The nanobody covers a patch of strands and neighbouring loops on its target, a DUF930 domain-containing protein from Hyphomicrobiales. This surface mixes positively charged lysines and arginines with small or nonpolar residues. All structures and binding outcomes described here come from computation, and none has been measured in a laboratory.

Target sequence: MRRLACALALLLSSAPCSAADAGLAASLRRLEPETRFHQLCDIETMRRIQEEGGPLKPDRMVMDAIRPATATGDTLSGSGAAIRSGGKWYRLAFSCRATGDRMRVLALTYRVGAAIPQKDWESYGLWR

Starting nanobody: QVQLQESGGGLVQAGGSLRLSCAASGSTSGIDMVGWYRQAPGKQRELLASIYSDGDTLYADSVKDRFTISRDNAKNTVYLQINSLKPEDTAVYYCNSILDDEDGDFYEYWGQGTQVTVSS

Predicted complex (target, then binder):
Amino acid sequence: MRRLACALALLLSSAPCSAADAGLAASLRRLEPETRFHQLCDIETMRRIQEEGGPLKPDRMVMDAIRPATATGDTLSGSGAAIRSGGKWYRLAFSCRATGDRMRVLALTYRVGAAIPQKDWESYGLWR
Amino acid sequence: QVQLQESGGGLVQAGGSLRLSCAASGSTSGIDMVGWYRQAPGKQRELLASIYSDGDTLYADSVKDRFTISRDNAKNTVYLQINSLKPEDTAVYYCNSILDDEDGDFYEYWGQGTQVTVSS
Repeated sequence: MRRLACALALLLSSAPCSAADAGLAASLRRLEPETRFHQLCDIETMRRIQEEGGPLKPDRMVMDAIRPATATGDTLSGSGAAIRSGGKWYRLAFSCRATGDRMRVLALTYRVGAAIPQKDWESYGLWR
Repeated sequence: QVQLQESGGGLVQAGGSLRLSCAASGSTSGIDMVGWYRQAPGKQRELLASIYSDGDTLYADSVKDRFTISRDNAKNTVYLQINSLKPEDTAVYYCNSILDDEDGDFYEYWGQGTQVTVSS
């Protein structure tokens, strides 16, 4: 449980957070709740992929590249998302459940798919 | 349907090598990616290496210098060569395959796993 996002699950002195993490929380609080939900889940998904230490180092996510994400209650899910790593875009499916104030992720699962062929990037709103 | 079967695990002394195999059968022509994962007791499953249908390969930084993923298309088999083994490499190793569909969903198939045990 020590792998929670430091900006969103900050406790006393046990988990030093960067100034960027504190700024992130302030920025999220300024957003309308629906937009906040999307941004929270986007950021947390990329953070978890990075934290797993696998081959992908995502630097961008587009939640609705191939098809829109869907919010139902406290769960935001999408099967047509994309992440960029190393100059290539990969398909992504995710399910992200958050608190009612849309400030914390309670549960997140994701699956990274195949690389999206470069010929399809423009039609999905993706770039170099 | 795709079925995956791993082999090549076993007990090996530190510093040794193994070659793991992932044989695919069924509807294999649609496979977009094959990945090798491992899971040690009490740990989360972690992706180590992947090979894509275009031949591109990716590696986790922790294994980049020691592991090599490769494919033999004639045998529908993907290999993971694991060299310079350390006790911390002890885990069950799994292969999986991903077939993306046109609607943005994808199908994921897993093998049963093969145990690798590295003794000091």

Residues are numbered sequentially along each chain, not by an antibody scheme, and CDR1 to CDR3 are the nanobody's binding loops. Each step makes replacements in the running best, initially the starting nanobody, and is compared with it.

## Step 1: position 101

Q: In CDR3, the backbone of D101 hydrogen-bonds to the target's R91. What does D to E at position 101 do?

A: It comes out ahead in the prediction and is carried forward. E101 keeps the same bond, while the nanobody's D32 loses its packing against the target's A114. These contacts do not explain the gain.

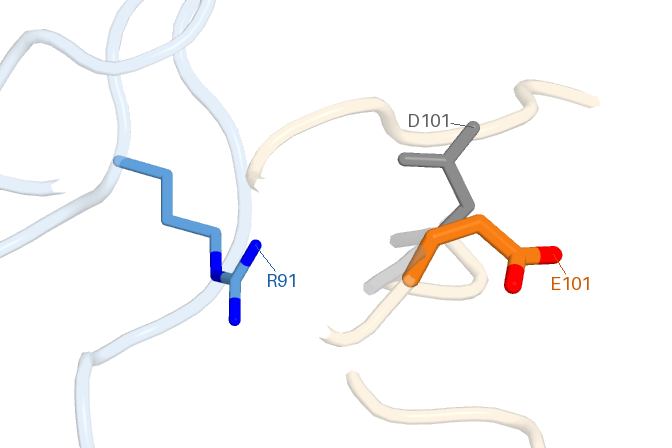
D to E at position 101 beside the target's R91, with the old side chain gray, the new one orange and target residues blue. Dashes in these pictures mark polar contacts in a single prediction; the description keeps to bonds found in a majority of the models.

## Step 2: positions 52 and 100

Q: Y52 in CDR2 rests on the target's Y90, A114 and A115, while D100 in CDR3 lies against the target's R91 and forms a salt bridge with it. What follows from Y to M at position 52 with D to E at position 100?

A: Predicted affinity is far lower, and both are dropped. The nanobody can no longer be placed reliably. Losing the flat ring or lengthening the acid could be responsible.

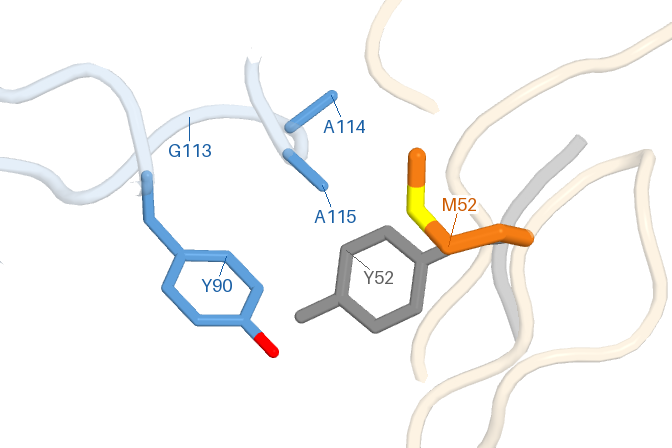
Y to M at position 52, overlaid on the earlier pose, with the target's Y90, A114 and A115.

## Step 3: position 104

Q: G104 in CDR3 grazes the target's I66, S79, G80 and R91. How does G to M at position 104 fare?

A: It falls far behind in the prediction, with no dependable binding arrangement, and is discarded. The loop may need glycine's backbone freedom, or may lack room for a side chain.

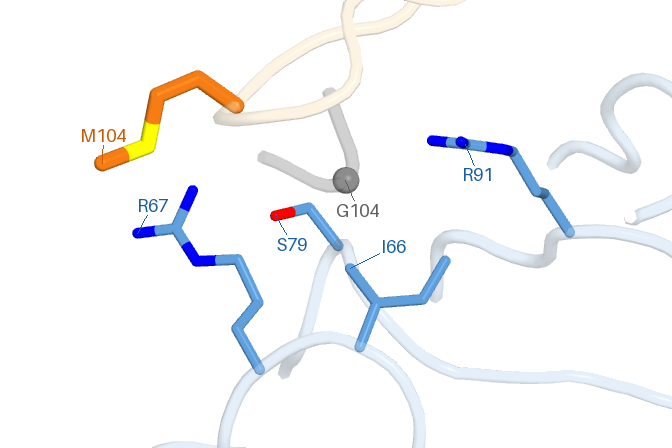
G to M at position 104, overlaid on the earlier pose, with the target's I66, R67, S79 and R91.

## Step 4: positions 101 and 108

Q: In CDR3, E101 bonds through its backbone to the target's R91, and E108 forms a salt bridge with the target's R111. What about E to Y at position 101 with E to Q at position 108?

A: The pair is predicted to weaken binding greatly and is not kept. No trustworthy complex emerges. Neutral glutamine cannot make the salt bridge, a plausible cause, though the tyrosine may contribute.

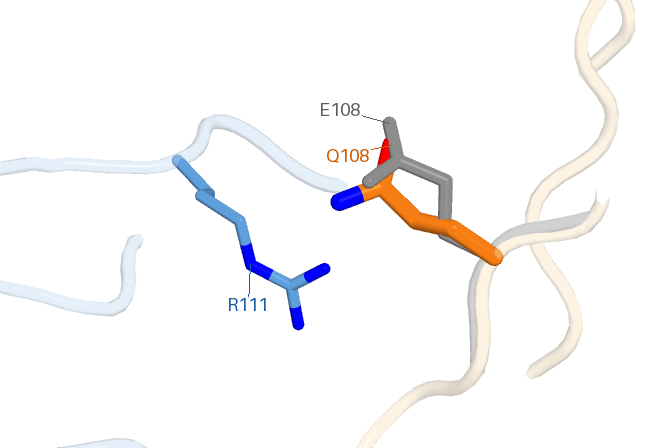
E to Q at position 108, overlaid on the earlier pose, with the target's R111.

## Step 5: position 54

Q: D54 in CDR2 pairs its charge with the target's K88. What comes of D to E at position 54?

A: The modelled interface deteriorates sharply and the placement becomes uncertain, so D54 stays. Since the charge is unchanged, aspartate's shorter reach or its fit within the loop probably matters.

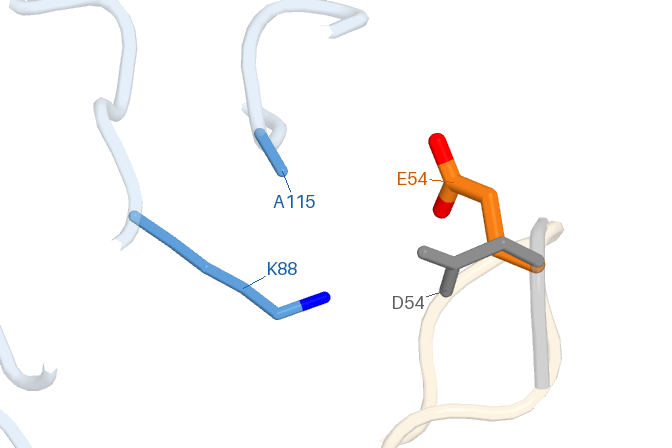
D to E at position 54, with the target's K88 and A115.

## Step 6: position 58

Q: L58 in CDR2 nestles against the target's P55, L56 and Y90. What is the effect of L to G at position 58?

A: It is predicted to be very harmful and is rejected, with no reliable pose to inspect. Glycine likely leaves this hydrophobic patch uncovered and loosens the nanobody's backbone.

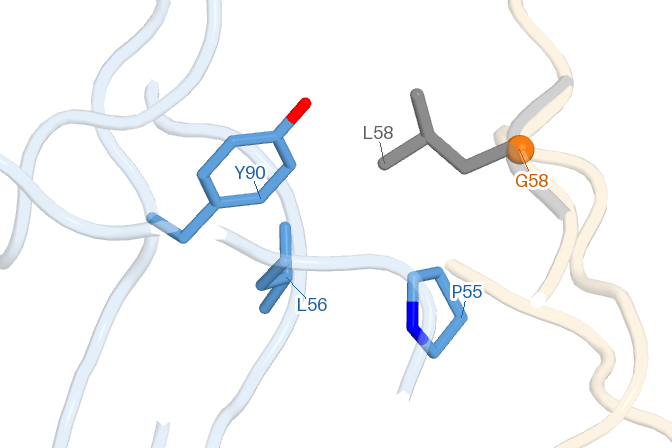
L to G at position 58, overlaid on the earlier pose, with the target's P55, L56 and Y90.

## Step 7: position 59

Q: Y59 in CDR2 brushes the target's P55. What happens with Y to R at position 59?

A: Predicted affinity is much lower, and Y59 remains. The variant has no well-defined position on the target, which so light a contact does not explain. The ring may support the nanobody's own structure, or added positive charge may suit this surface poorly.

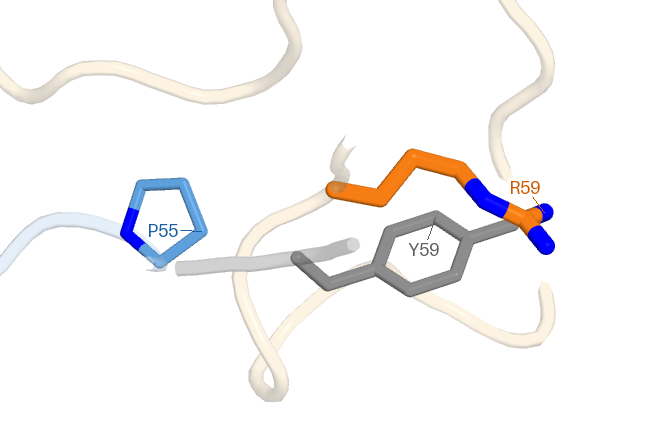
Y to R at position 59, with the target's P55.

## Step 8: position 105

Q: D105 in CDR3 makes a salt bridge to the target's R67 and a hydrogen bond to its S79. How does D to N at position 105 compare?

A: It comes out behind in the prediction and is set aside. N105 only skims the target's R67, S79 and R91. The nanobody's G104 gains backbone hydrogen bonds to R67 and R91, and its F106 now meets R91, but the lost charge pairing apparently outweighs these additions.

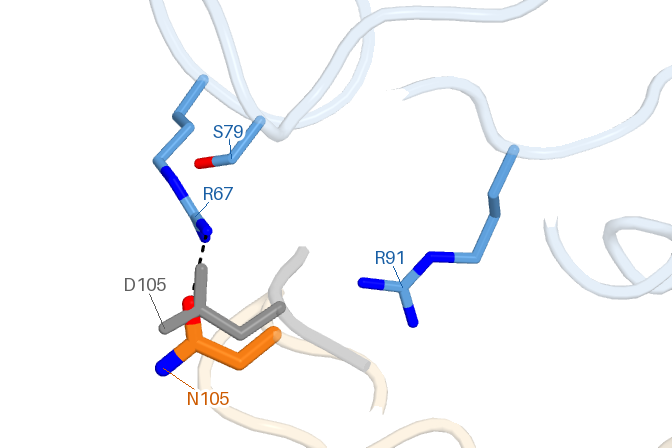
D to N at position 105, with the target's R67, S79 and R91.

## Step 9: position 106

Q: F106 in CDR3 lies across the target's L92, A93, R111, V112 and G113. What does F to W at position 106 do?

A: The modelled interface improves greatly, giving a new running best. W106 keeps all those contacts and adds the target's R91, to which the nanobody's D105 gains a backbone hydrogen bond. The larger ring probably covers these strands more fully, where small alanine and glycine residues leave room.

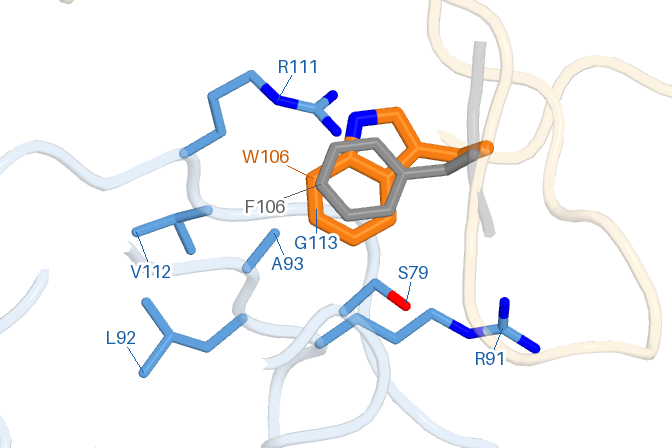
F to W at position 106, with the target's R91 to A93 and R111 to G113.

## Step 10: positions 56 and 58

Q: In CDR2, D56 forms a salt bridge with the target's K88, and L58 sits on the target's P55, L56 and Y90. What results from D to L at position 56 with L to W at position 58?

A: Together they come out far behind in the prediction, without a credible pose, and neither is kept. Leucine cannot pair with lysine's charge, and tryptophan may crowd the patch, but their effects cannot be separated.

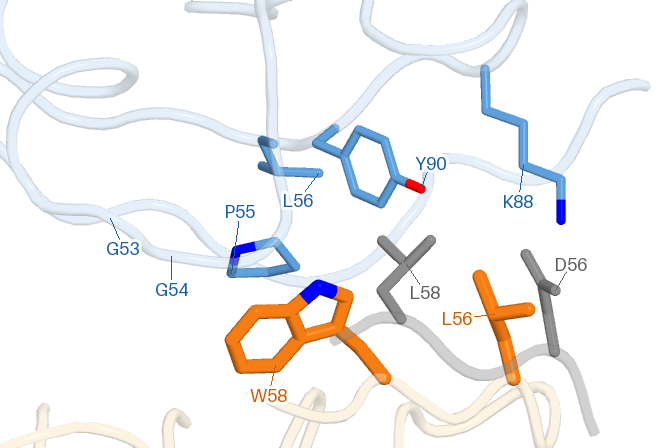
D to L at position 56 and L to W at position 58, with the target's P55, L56, K88 and Y90.

## Step 11: position 59

Q: The nanobody's Y59 now lightly touches the target's G54 and P55. What about Y to F at position 59?

A: It is predicted to be harmless but brings no clear gain, so the running best is unchanged. F59 makes the same faint contacts. The hydroxyl seems dispensable, and the contrast with arginine suggests that an uncharged ring suits this position.

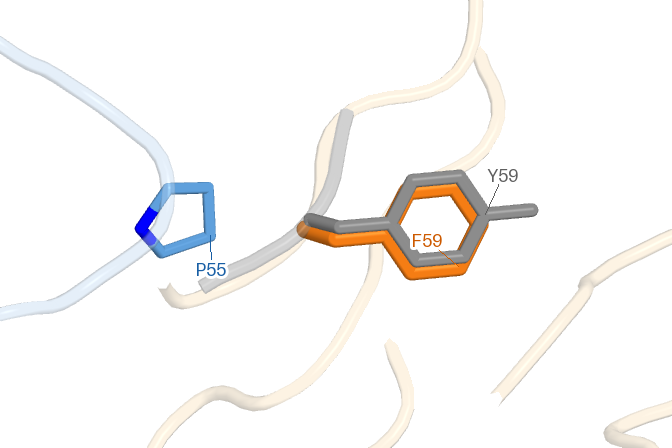
Y to F at position 59, with the target's P55.

## Step 12: position 52

Q: The nanobody's Y52 covers the target's Y90, A114 and A115. How does Y to R at position 52 turn out?

A: It is predicted to weaken binding severely and is dropped. The complex is too uncertain to show new contacts. A flexible, charged chain probably substitutes poorly for a ring on this largely nonpolar spot, and a need for the ring would also fit step 2.

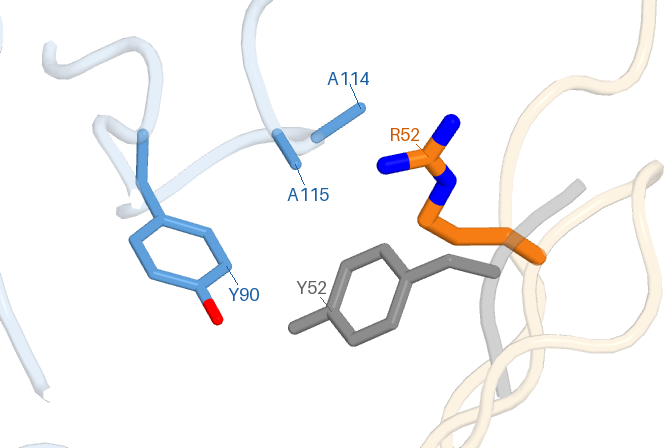
Y to R at position 52, with the target's Y90, A114 and A115.

## Step 13: positions 102 and 103

Q: In CDR3, E102 grazes the target's I66, and D103 forms a salt bridge with the target's R67. What follows from E to Y at position 102 with D to E at position 103?

A: Predicted affinity is higher, and both join the running best. Y102 packs against the target's I66 and R91 and bonds through its backbone to R67, while E103 gives up the salt bridge. The nanobody's G104 gains backbone hydrogen bonds to R67 and R91, as its E101 and D105 lose theirs to R91. The ring's packing may drive the gain, but neither replacement is tested alone.

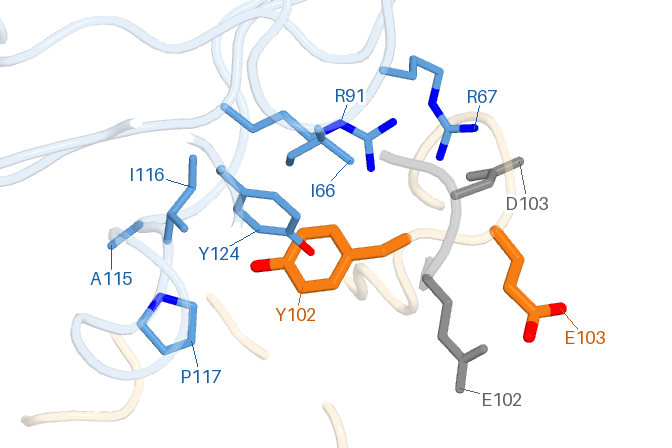
E to Y at position 102 and D to E at position 103, with target residues including I66, R67 and R91.

## Step 14: position 108

Q: The nanobody's E108 pairs with the target's R111. What is the effect of E to R at position 108?

A: It is predicted to be strongly harmful, so E108 stays. No convincing pose is found. Reversing the charge likely turns attraction into repulsion, in keeping with step 4, where this acid is also removed.

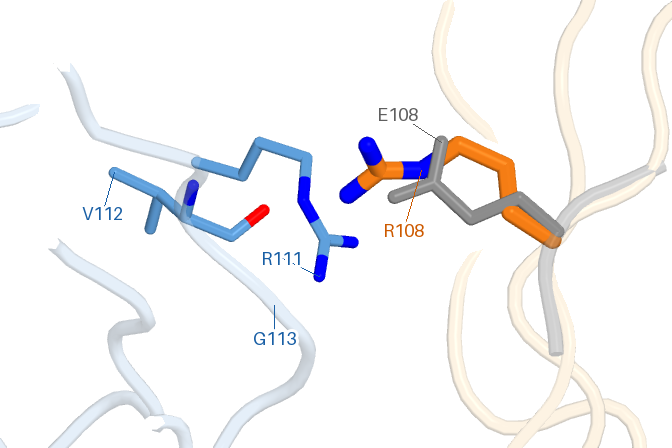
E to R at position 108, overlaid on the earlier pose, with the target's R111, V112 and G113.

## Step 15: positions 54 and 59

Q: In CDR2, D54 bridges to the target's K88, and Y59 skims the target's G54 and P55. What comes of D to G at position 54 with Y to K at position 59?

A: Predicted affinity drops steeply, the placement is unreliable, and both are discarded. Losing the acid or trading the ring for a positive charge could each suffice, given steps 5 and 7.

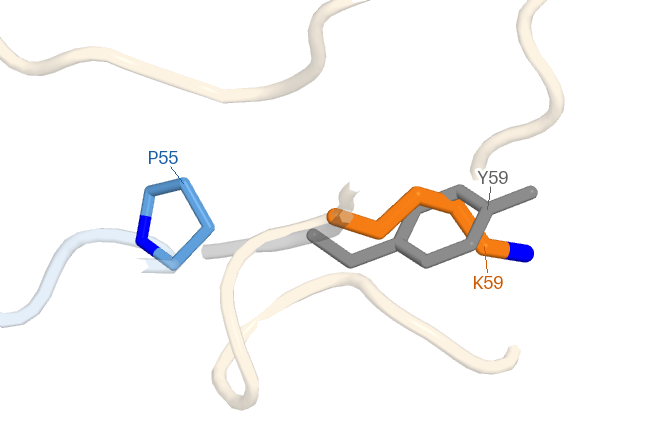
Y to K at position 59, with the target's P55.

## Step 16: positions 59 and 105

Q: The nanobody's Y59 brushes the target's G54 and P55, while D105 in CDR3 now forms a salt bridge with the target's R111. How does Y to E at position 59 with D to N at position 105 fare?

A: The modelled interface deteriorates greatly, and the running best stands. E59 just reaches the target's P55, and N105 loses the bridge, only grazing the target's R67 and R91. The nanobody's Y102 also stops packing against I66 and R91. Step 8 makes asparagine a likely contributor, and losing the ring at 59 may add to the cost.

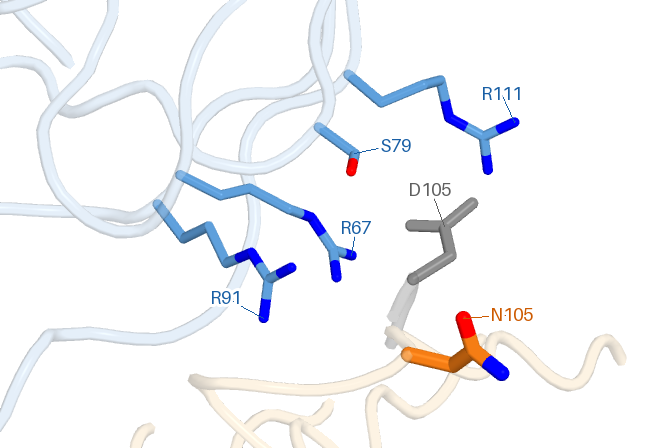
D to N at position 105, with the target's R67, S79, R91 and R111.

## The resulting design

The overall best comes from step 13 and is far ahead of the start in the prediction. It carries D to E at position 101, E to Y at position 102, D to E at position 103 and F to W at position 106.

Final nanobody: QVQLQESGGGLVQAGGSLRLSCAASGSTSGIDMVGWYRQAPGKQRELLASIYSDGDTLYADSVKDRFTISRDNAKNTVYLQINSLKPEDTAVYYCNSILDEYEGDWYEYWGQGTQVTVSS

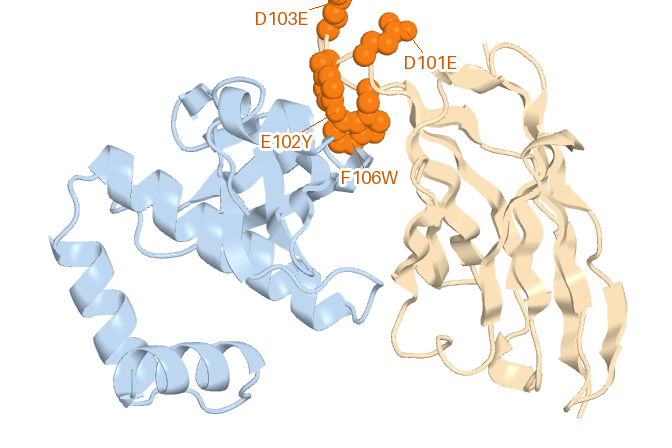
The whole final complex, with the target pale blue, the nanobody pale orange and side chains that differ from the start as orange spheres.

The predictions favor a binder that covers this target's nonpolar patches and meets its positive charges with acids. In CDR3, that means a large aromatic at 106 across the target's strands, glycine at 104, and probably tyrosine at 102 against the target's I66 and R91. Acids at 105 and 108 pair with the target's R111, and one at 100 with its R91. In CDR2, the predictions favor tyrosine at 52 and leucine at 58 around the target's Y90, aspartates at 54 and 56 facing its K88, and an uncharged aromatic at 59.

They argue against neutralizing or reversing those paired acids, lengthening the one at 54, putting charges in place of the CDR2 rings, stripping the side chain from 58 or adding bulk at 104.